A tryptophan, the second of two side by side in a helix, was the landmark of this site on the target, a bacterial protein annotated as "Pathogenicity locus". The binder was a 92-residue minibinder. Every structure and outcome described here was predicted by a model, and none was measured.

Target sequence, possibly one domain of the protein: MPSKSAHRDELQRIPGVGPSLAADLRLLGFPSIQSLRGADPVAMYERLSEMTGVHQDRCVLYVFRCAVYFASEPEHDADLLLWWSWKDDGAAYQPGRAGAC

Starting binder sequence: QLRLDFTEEEYREYEEGFEFFMDHIRKRGPDPEAALRFFRDMDPESFLQVFEAMLDSIDVSTLSPKERERYRKMRENPEDYAEFINLRILNQ

The two are predicted to dock like this:
Amino acid sequence: MPSKSAHRDELQRIPGVGPSLAADLRLLGFPSIQSLRGADPVAMYERLSEMTGVHQDRCVLYVFRCAVYFASEPEHDADLLLWWSWKDDGAAYQPGRAGAC
Amino acid sequence: QLRLDFTEEEYREYEEGFEFFMDHIRKRGPDPEAALRFFRDMDPESFLQVFEAMLDSIDVSTLSPKERERYRKMRENPEDYAEFINLRILNQ
């Protein structure tokens, strides 16, 4: 049975992704959250600028970093769901950094 | 357009919450104008998600007494504050 609530794009579940950026992700070849696993945010950012012919704000890169993180991890830290935490090329996210053995 | 049934006291309190939110963006965001463009593209559920994540990320022990009181009020009614802040951004 088709869901009447399916009109909201699943990509918008990603923090920082509204309708416009969801369309951009689909344009880049990412039709689902799972399709972002293993993607390269820098390549996505550069490709989007190339495809549109328009310089993209640096915040788009930060959102792409957050999006790949969101898609790749089963659980998420609140700090890392804020795209402005990703301005330093993922320095806020380092697997095994917590010093756990 | 903001909600018409705010009392003057409620409006003042929500406006203080908006200022708290914008101050956080100025301190931690790369560029407030760029951040605002992203907030304007979000549906209400996405904005609430970001707002709650922001609140979850804050170490309350680093806040001044005034900031702590604002934080406490936002935590008590996060959906109301998110709605106000979202509409305030959209009406800019």
């Amino acid at each position: 049975m088709p869901s009447k609530s399916a009109h909201r794009d699943e990509l918008q579940r990603i923090p920082g992704v509204g309708p416009s950026l969801a369309a951009d992700l689909r344009l880049l070849g990412f039709p689902s959250i799972q399709s972002l696993r293993g993607a390269d945010p820098v390549a996505m950012y550069e490709r989007l600028s190339e495809m549109t012919g328009v310089h993209q704000d640096r915040c788009v890169l930060y959102v792409f970093r957050c999006a790949v993180y969101f898609a790749s991890e089963p659980e998420h830290d609140a700090d890392l769901l804020l795209w402005w935490s990703w301005k330093d090329d993922g320095a806020a996210y380092q697997p095994g950094r917590a010093g756990a053995c | 357009q903001l909600r018409l049934d705010f009392t003057e006291e409620e409006y003042r309190e929500y406006e203080e919450g908006f200022e708290f939110f914008m101050d956080h963006i100025r301190k931690r965001g790369p560029d407030p104008e760029a951040a605002l463009r992203f907030f304007r593209d979000m549906d209400p559920e996405s904005f609430l998600q970001v707002f709650e994540a922001m609140l979850d990320s804050i170490d309350v022990s680093t806040l001044s007494p005034k900031e702590r009181e604002r934080y406490r009020k936002m935590r008590e009614n996060p959906e109301d504050y998110a709605e106000f802040i979202n509409l305030r951004i959209l009406n800019q």

That landmark, target Trp84, initially met binder His24, Ile25, Pro30, Phe39 and Val50. Binder Phe38 lay against a nonpolar patch that included target Trp83, while binder Arg37, Asp43 and Glu45 formed salt bridges. Each trial altered the current lead, the best design up to that point, beginning with this one.

Trial 1 introduced I25R+M54V, after which the binder showed a large loss in predicted affinity. Binder Ile25, in helix 1, had rested against target Trp84, while binder Met54, in helix 3, had only grazed target Leu82. The variant could not be placed reliably on the target. A charge replacing a nonpolar contact was a plausible cause, but the two substitutions were not separated.

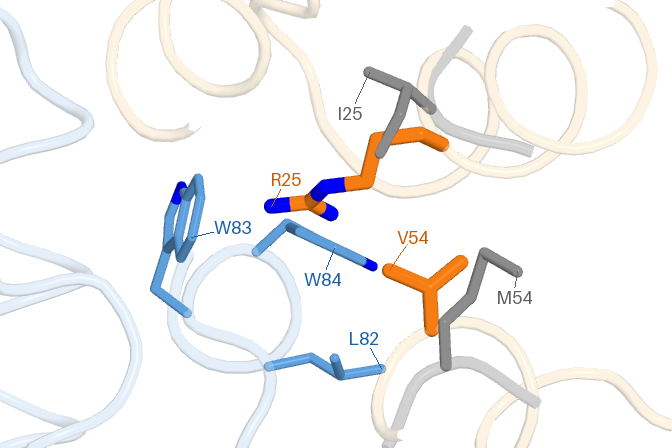
I25R+M54V laid onto the earlier pose near target Leu82, Trp83 and Trp84, with old side chains gray, new ones orange and target residues blue. The close-ups each come from a single predicted structure, whose polar contacts are dashed; some don't hold up in repeat predictions, and the text doesn't count them.

Trial 2 tested R28K, and the computed verdict was neutral. Binder Arg28, in helix 1, had made a backbone hydrogen bond to target Lys87, whereas the lysine just brushed target Trp84. The positive charge was conserved, which may explain the tolerance. The substitution was not kept.

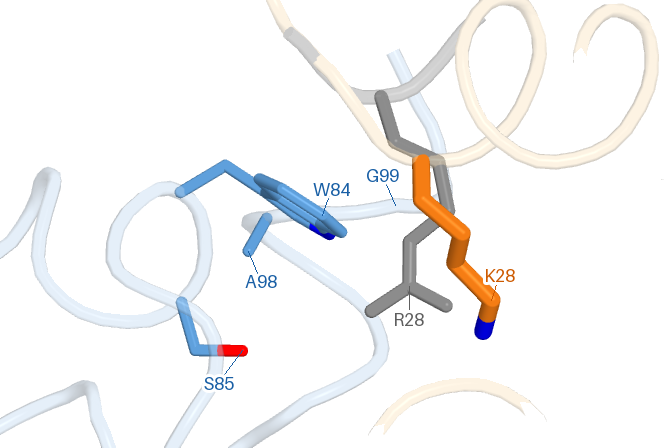
R28K with target Trp84, Ser85, Ala98 and Gly99.

In trial 3, I25D was set against the current lead and came out far worse in the prediction. No dependable binding arrangement emerged. This time the change at binder Ile25 stood alone, suggesting that the ring of target Trp84 favored a hydrocarbon neighbor over a short carboxylate, which is costly to strip of water.

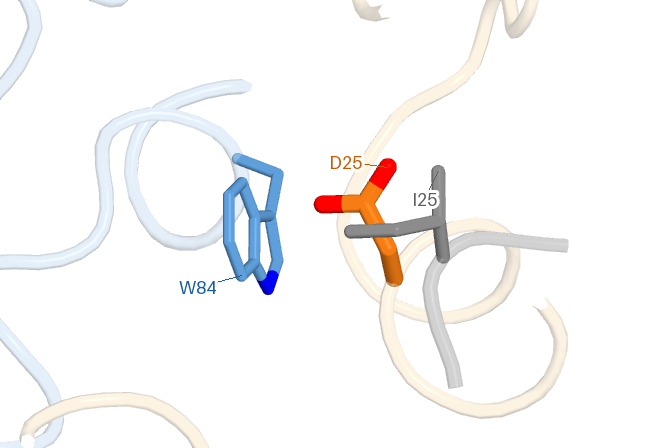
I25D laid onto the earlier pose beside target Trp84.

V50R, in trial 4, was likely a major setback for predicted binding. Binder Val50, in helix 3, had touched both target Trp83 and Trp84, and with arginine the model settled on no convincing complex. A long, charged side chain probably could not fit where the compact valine had been.

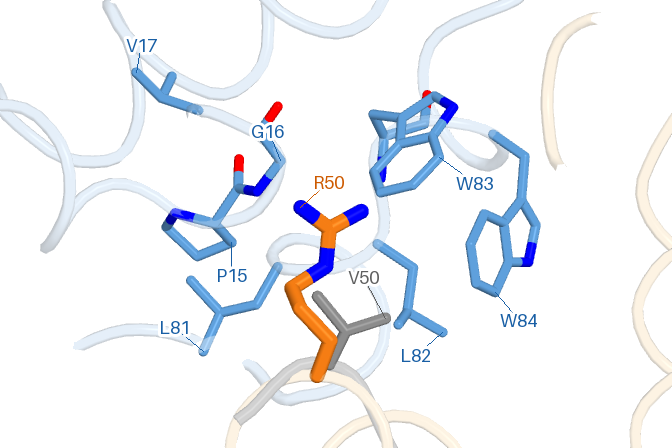
V50R laid onto the earlier pose among target Pro15, Leu82, Trp83, Trp84 and their neighbors.

When it came to F38M+A53G in trial 5, modelled binding got much worse. Binder Phe38, in helix 2, had contacted target Leu21, Cys59, Val60, Val63 and Trp83, and binder Ala53, in helix 3, had met target Leu82. The variant's placement was uncertain. Methionine removed an aromatic ring, while glycine removed a methyl group and may have loosened the helix; this trial could not apportion the blame.

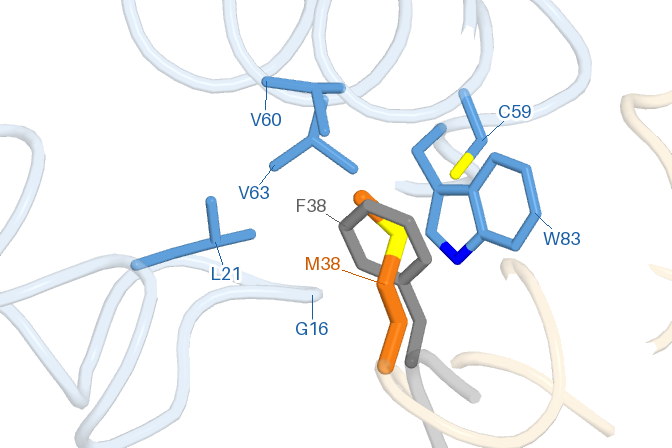
F38M with target Leu21, Cys59, Val60, Val63 and Trp83.

For trial 6, the model suggested that I25R+Q49I+A53M severely hindered recognition of the target. The binder sat differently: its Arg25 paired with target Asp57 instead of covering Trp84, its Ile49 met target Trp84 instead of Arg13 and Pro15, and its Met53 met target Tyr62 and Lys87 instead of Leu82. These new contacts apparently did not compensate for abandoning the original arrangement.

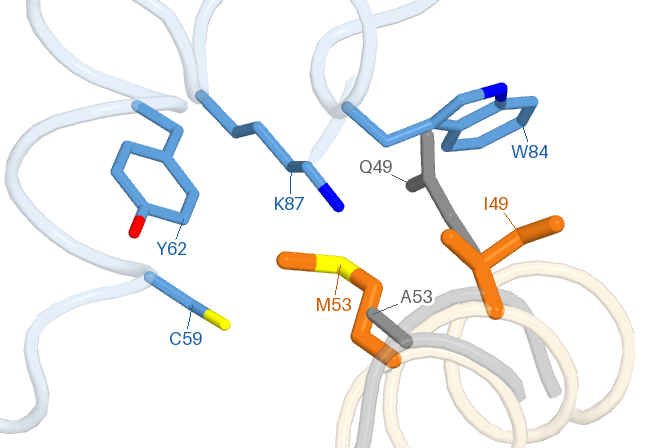
Q49I+A53M near target Cys59, Tyr62, Trp84 and Lys87, with the old binder laid onto the new pose.

After P30N in trial 7, the binder showed a loss in predicted affinity. Binder Pro30, in the loop following helix 1, had nestled against target Cys59, Tyr62 and Trp84. Asparagine merely skimmed target Tyr62 and Lys87, although binder Arg28 gained contact with target Trp84. A polar amide seemed a poor match for this largely nonpolar surface.

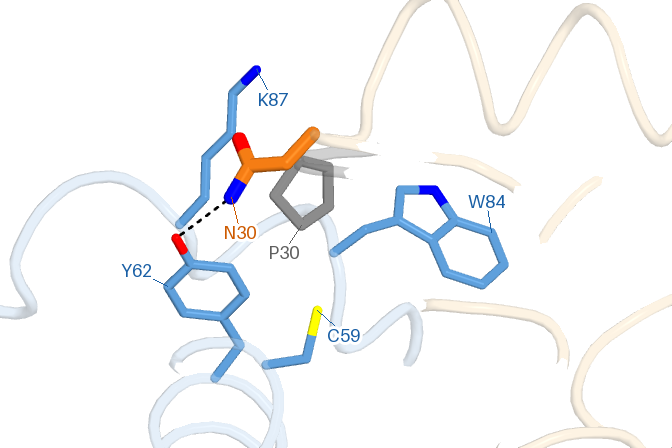
P30N with target Cys59, Tyr62, Trp84 and Lys87.

Trial 8 assessed D41F, and the predicted verdict was a loss. Binder Asp41, in helix 2, had lain against target Gly18 and Ser20, hydrogen bonding to the serine and its backbone. Phenylalanine could not make those bonds and found no lasting contact, so added hydrophobic bulk apparently offered nothing at this polar spot.

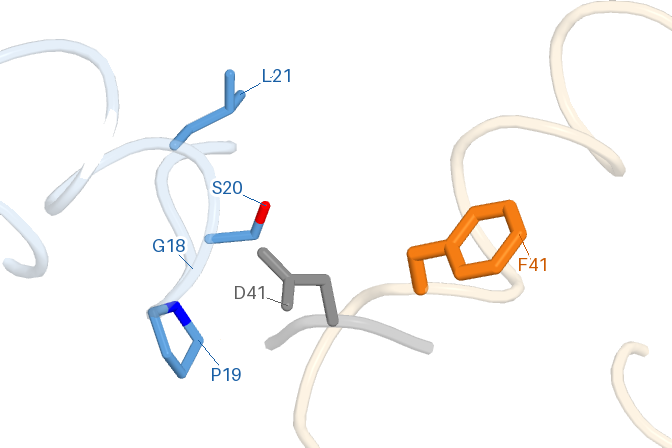
D41F with target Gly18, Pro19, Ser20 and Leu21.

Compared with the current lead, D41I+V50L+S57T in trial 9 was computed to be far worse. Binder Leu50 added contact with target Leu82, and binder Thr57 with target Ala78 and Leu82, but Ile41 lost the aspartate's hydrogen bonds. Binder Met42 also left target Gly16 and Trp83, and binder Phe38 left target Leu21. Losses around helix 2 may have outweighed gains along helix 3, though no single substitution could be blamed.

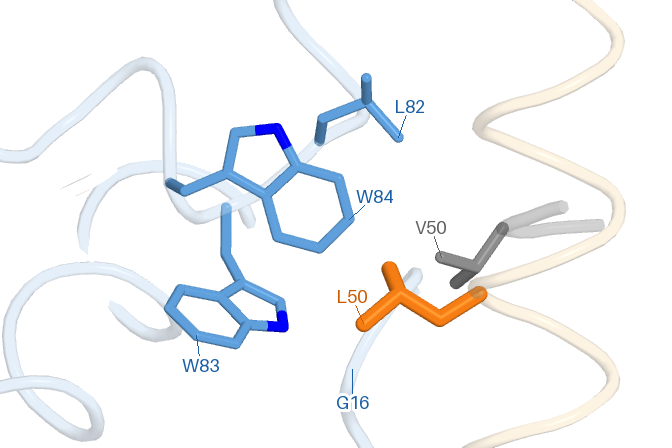
V50L with target Gly16, Leu82, Trp83 and Trp84.

A53V, in trial 10, was likely an improvement, according to the model. Where the binder's alanine had reached only target Leu82, valine also reached Pro15 and Leu81. Its two extra methyl groups presumably filled a nonpolar hollow, enough to offset binder Met42 and Val50 losing contact with target Trp83. This variant became the current lead.

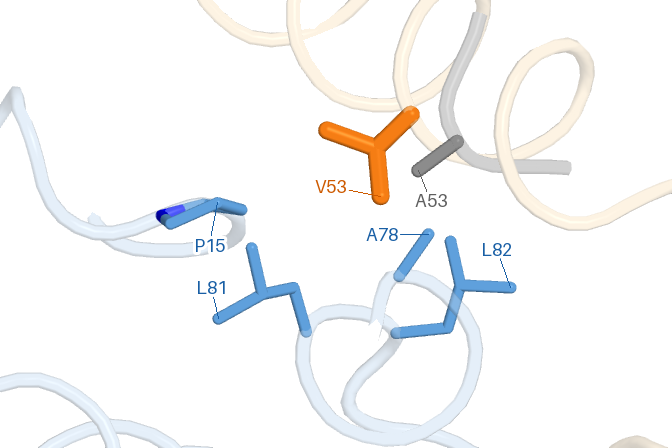
A53V with target Pro15, Ala78, Leu81 and Leu82.

As for G29V in trial 11, predicted binding stayed about where it was. Binder Gly29, a loop residue, had made a backbone hydrogen bond to target Lys87; valine instead leaned on target Trp84. Other contacts shifted too, with binder His24 leaving target Trp84 and binder Pro30 exchanging target Cys59 for Lys87. Gains and losses seemed to cancel, and glycine stayed.

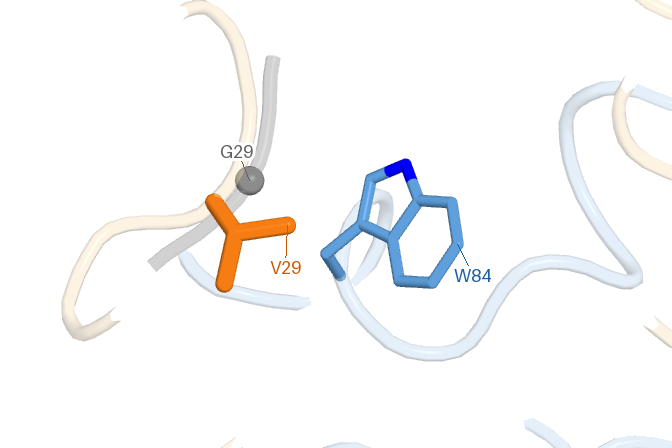
G29V beside target Trp84.

In trial 12, the model indicated that P30K greatly impaired recognition of the target. In the current lead, binder Pro30 lay against target Cys59 and Trp83, and the lysine variant had no trustworthy placement. As with asparagine, a polar group had replaced a nonpolar one, and repulsion from nearby target Lys87 may have added to the cost.

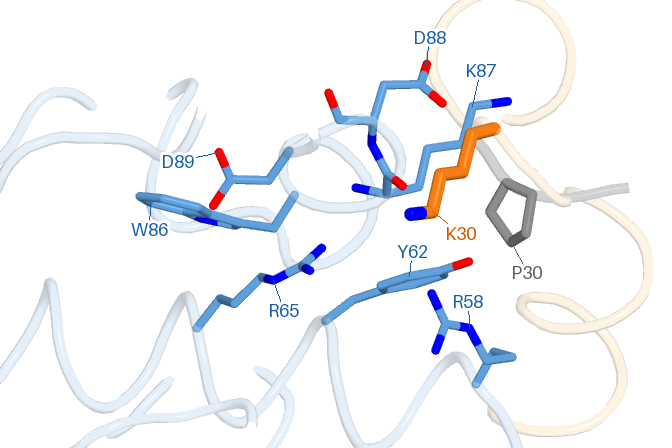
P30K laid onto the earlier pose near target Arg58, Tyr62, Arg65 and Lys87.

Following D43P+M54L+D56N in trial 13, the binder showed a steep drop in computed affinity. Binder Pro43, in the loop before helix 3, still touched target Pro19 but lacked the aspartate's salt bridge to target Arg8. Binder positions 54 and 56 kept their contacts, while binder Pro30 slipped off target Cys59 and Trp83, and binder Glu45 stopped resting on Arg8. Lost charge pairing or a stiffened loop could have contributed, but neither was isolated.

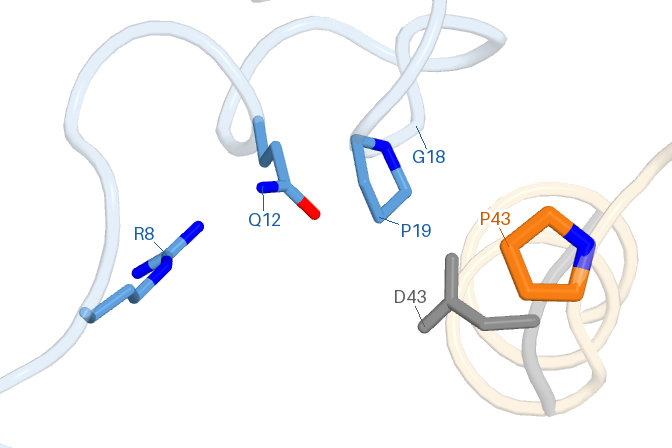
D43P with target Arg8, Gln12, Gly18 and Pro19.

Trial 14 examined F38M alone, and the modelled verdict was a gain, so it was carried forward. Binder Met38 kept target Cys59 and Trp83 and exchanged target Leu21 and Val63 for Val60. The contacts did not clearly explain the gain, although a flexible side chain might have fitted more comfortably. The result cast suspicion on A53G in trial 5, without proof, since the binder now carried Val53.

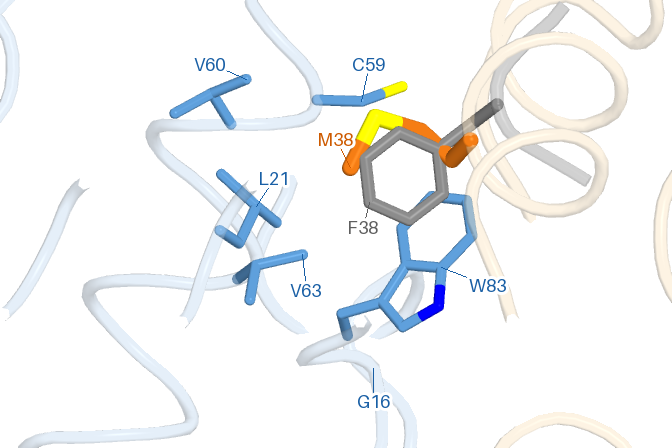
F38M with target Gly16, Leu21, Cys59, Val60, Val63 and Trp83.

Set against the current lead, R28K+P30M+P44F in trial 15 was predicted to be better. Binder Lys28 formed a salt bridge with target Asp79 and lay along Trp84, which the arginine had scarcely reached. Binder Met30 kept target Cys59, Tyr62 and Trp84 while trading Trp83 for Lys87. Binder position 44 had no persistent target contact before or after. All three substitutions were kept, with the credit undivided; R28K alone had been neutral in an earlier background.

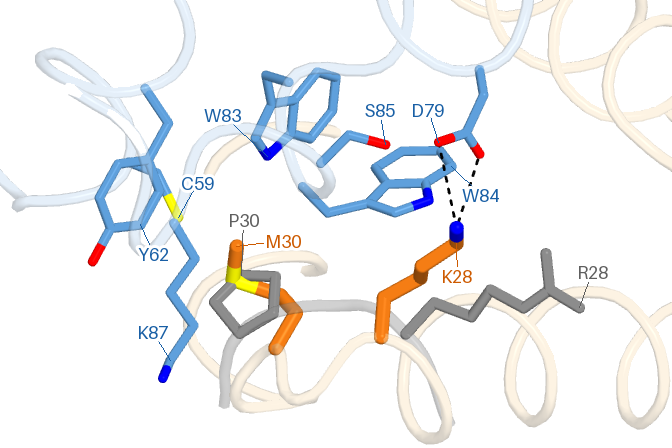
R28K+P30M with target Cys59, Tyr62, Asp79, Trp83, Trp84 and Lys87.

Q1N+F21L, in trial 16, was likely a step forward in predicted binding. The binder's first residue did not engage the target in either form. In helix 1, however, binder Leu21 settled against target Trp84, whereas the phenylalanine had made no stable contact. That added nonpolar contact was the more plausible explanation, though it was not tested alone. Both substitutions joined the current lead.

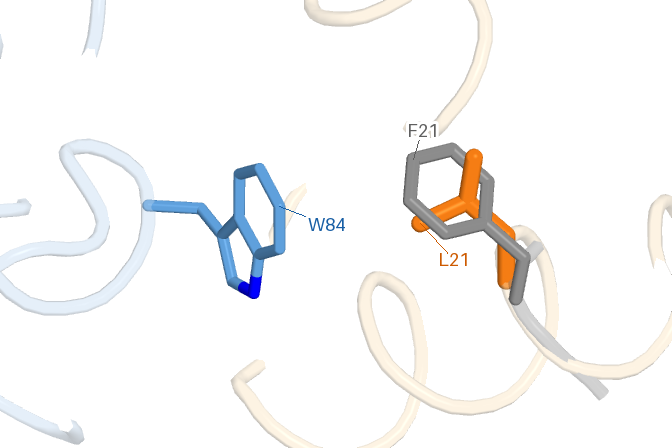
F21L beside target Trp84.

When it came to G29N in trial 17, expected binding was essentially unchanged. Binder Asn29 preserved the hydrogen bond to target Lys87, understandably for a bond made by the backbone. Binder Met30 lost the contact with target Trp83 that it had in the current lead, at no evident cost. Glycine was retained.

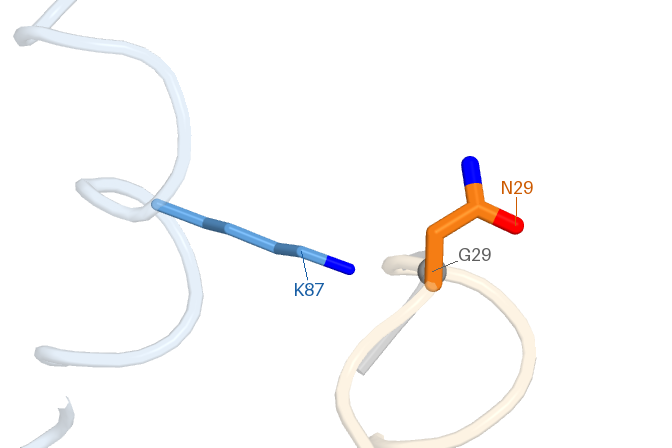
G29N beside target Lys87.

For trial 18, the model suggested that V53F hindered recognition of the target. Binder Phe53 held on to target Pro15 and Leu81 but lost Leu82. Binder Asp41 gained contact with target Ser20, yet binder Asp43, Ser46 and Gln49 lost contacts with target Pro19, Gln12 and Pro15, respectively. The ring was probably too large for the hollow that valine had filled, and it was not kept.

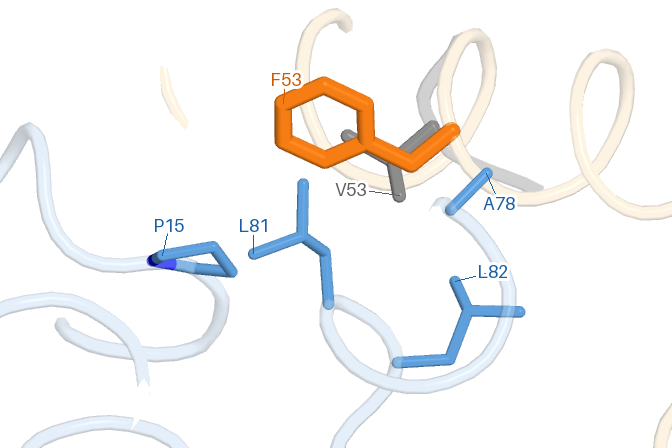
V53F with target Pro15, Ala78, Leu81 and Leu82.

The best design overall was therefore the one from trial 16, carrying Q1N+F21L+R28K+P30M+F38M+P44F+A53V. It was predicted to bind far better than the starting design, and its interface was modelled with confidence.

Final binder sequence: NLRLDFTEEEYREYEEGFEFLMDHIRKKGMDPEAALRMFRDMDFESFLQVFEVMLDSIDVSTLSPKERERYRKMRENPEDYAEFINLRILNQ

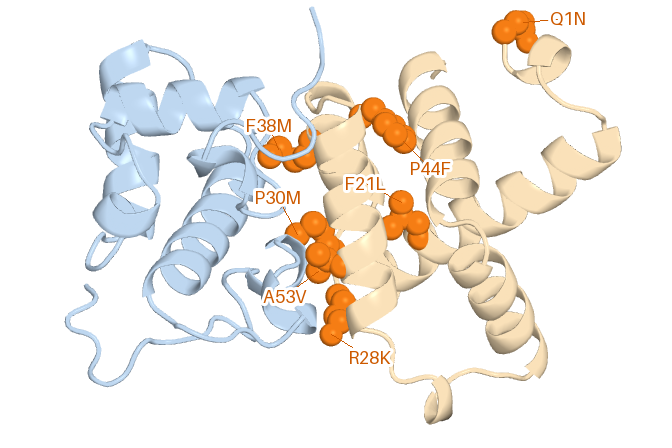
The whole final complex, with the target pale blue, the binder pale orange and the side chains that differ from the start as orange spheres.

Taken together, the predictions favored a nonpolar cradle around target Trp83 and Trp84, supplied by binder Leu21, Ile25, Met30, Met38, Phe39, Met42, Val50 and Met54. Beside target Cys59, they favored a nonpolar residue at binder position 30 and, with Val53 present, methionine over phenylalanine at 38. At binder position 53, facing target Pro15, Leu81 and Leu82, valine did better than either the smaller alanine or the larger phenylalanine.

Around that core, the favored design had polar partners: binder Lys28 and Arg37 for target Asp79 and Asp57, and binder His24, Ser46 and Gln49 for hydrogen bonds to target Trp84, Gln12 and the Arg13 backbone. Binder position 29 tolerated both replacements tried. The predictions argued against charge at binder positions 25, 30 and 50, a polar amide at 30, and a bulky aromatic ring at 41 or 53.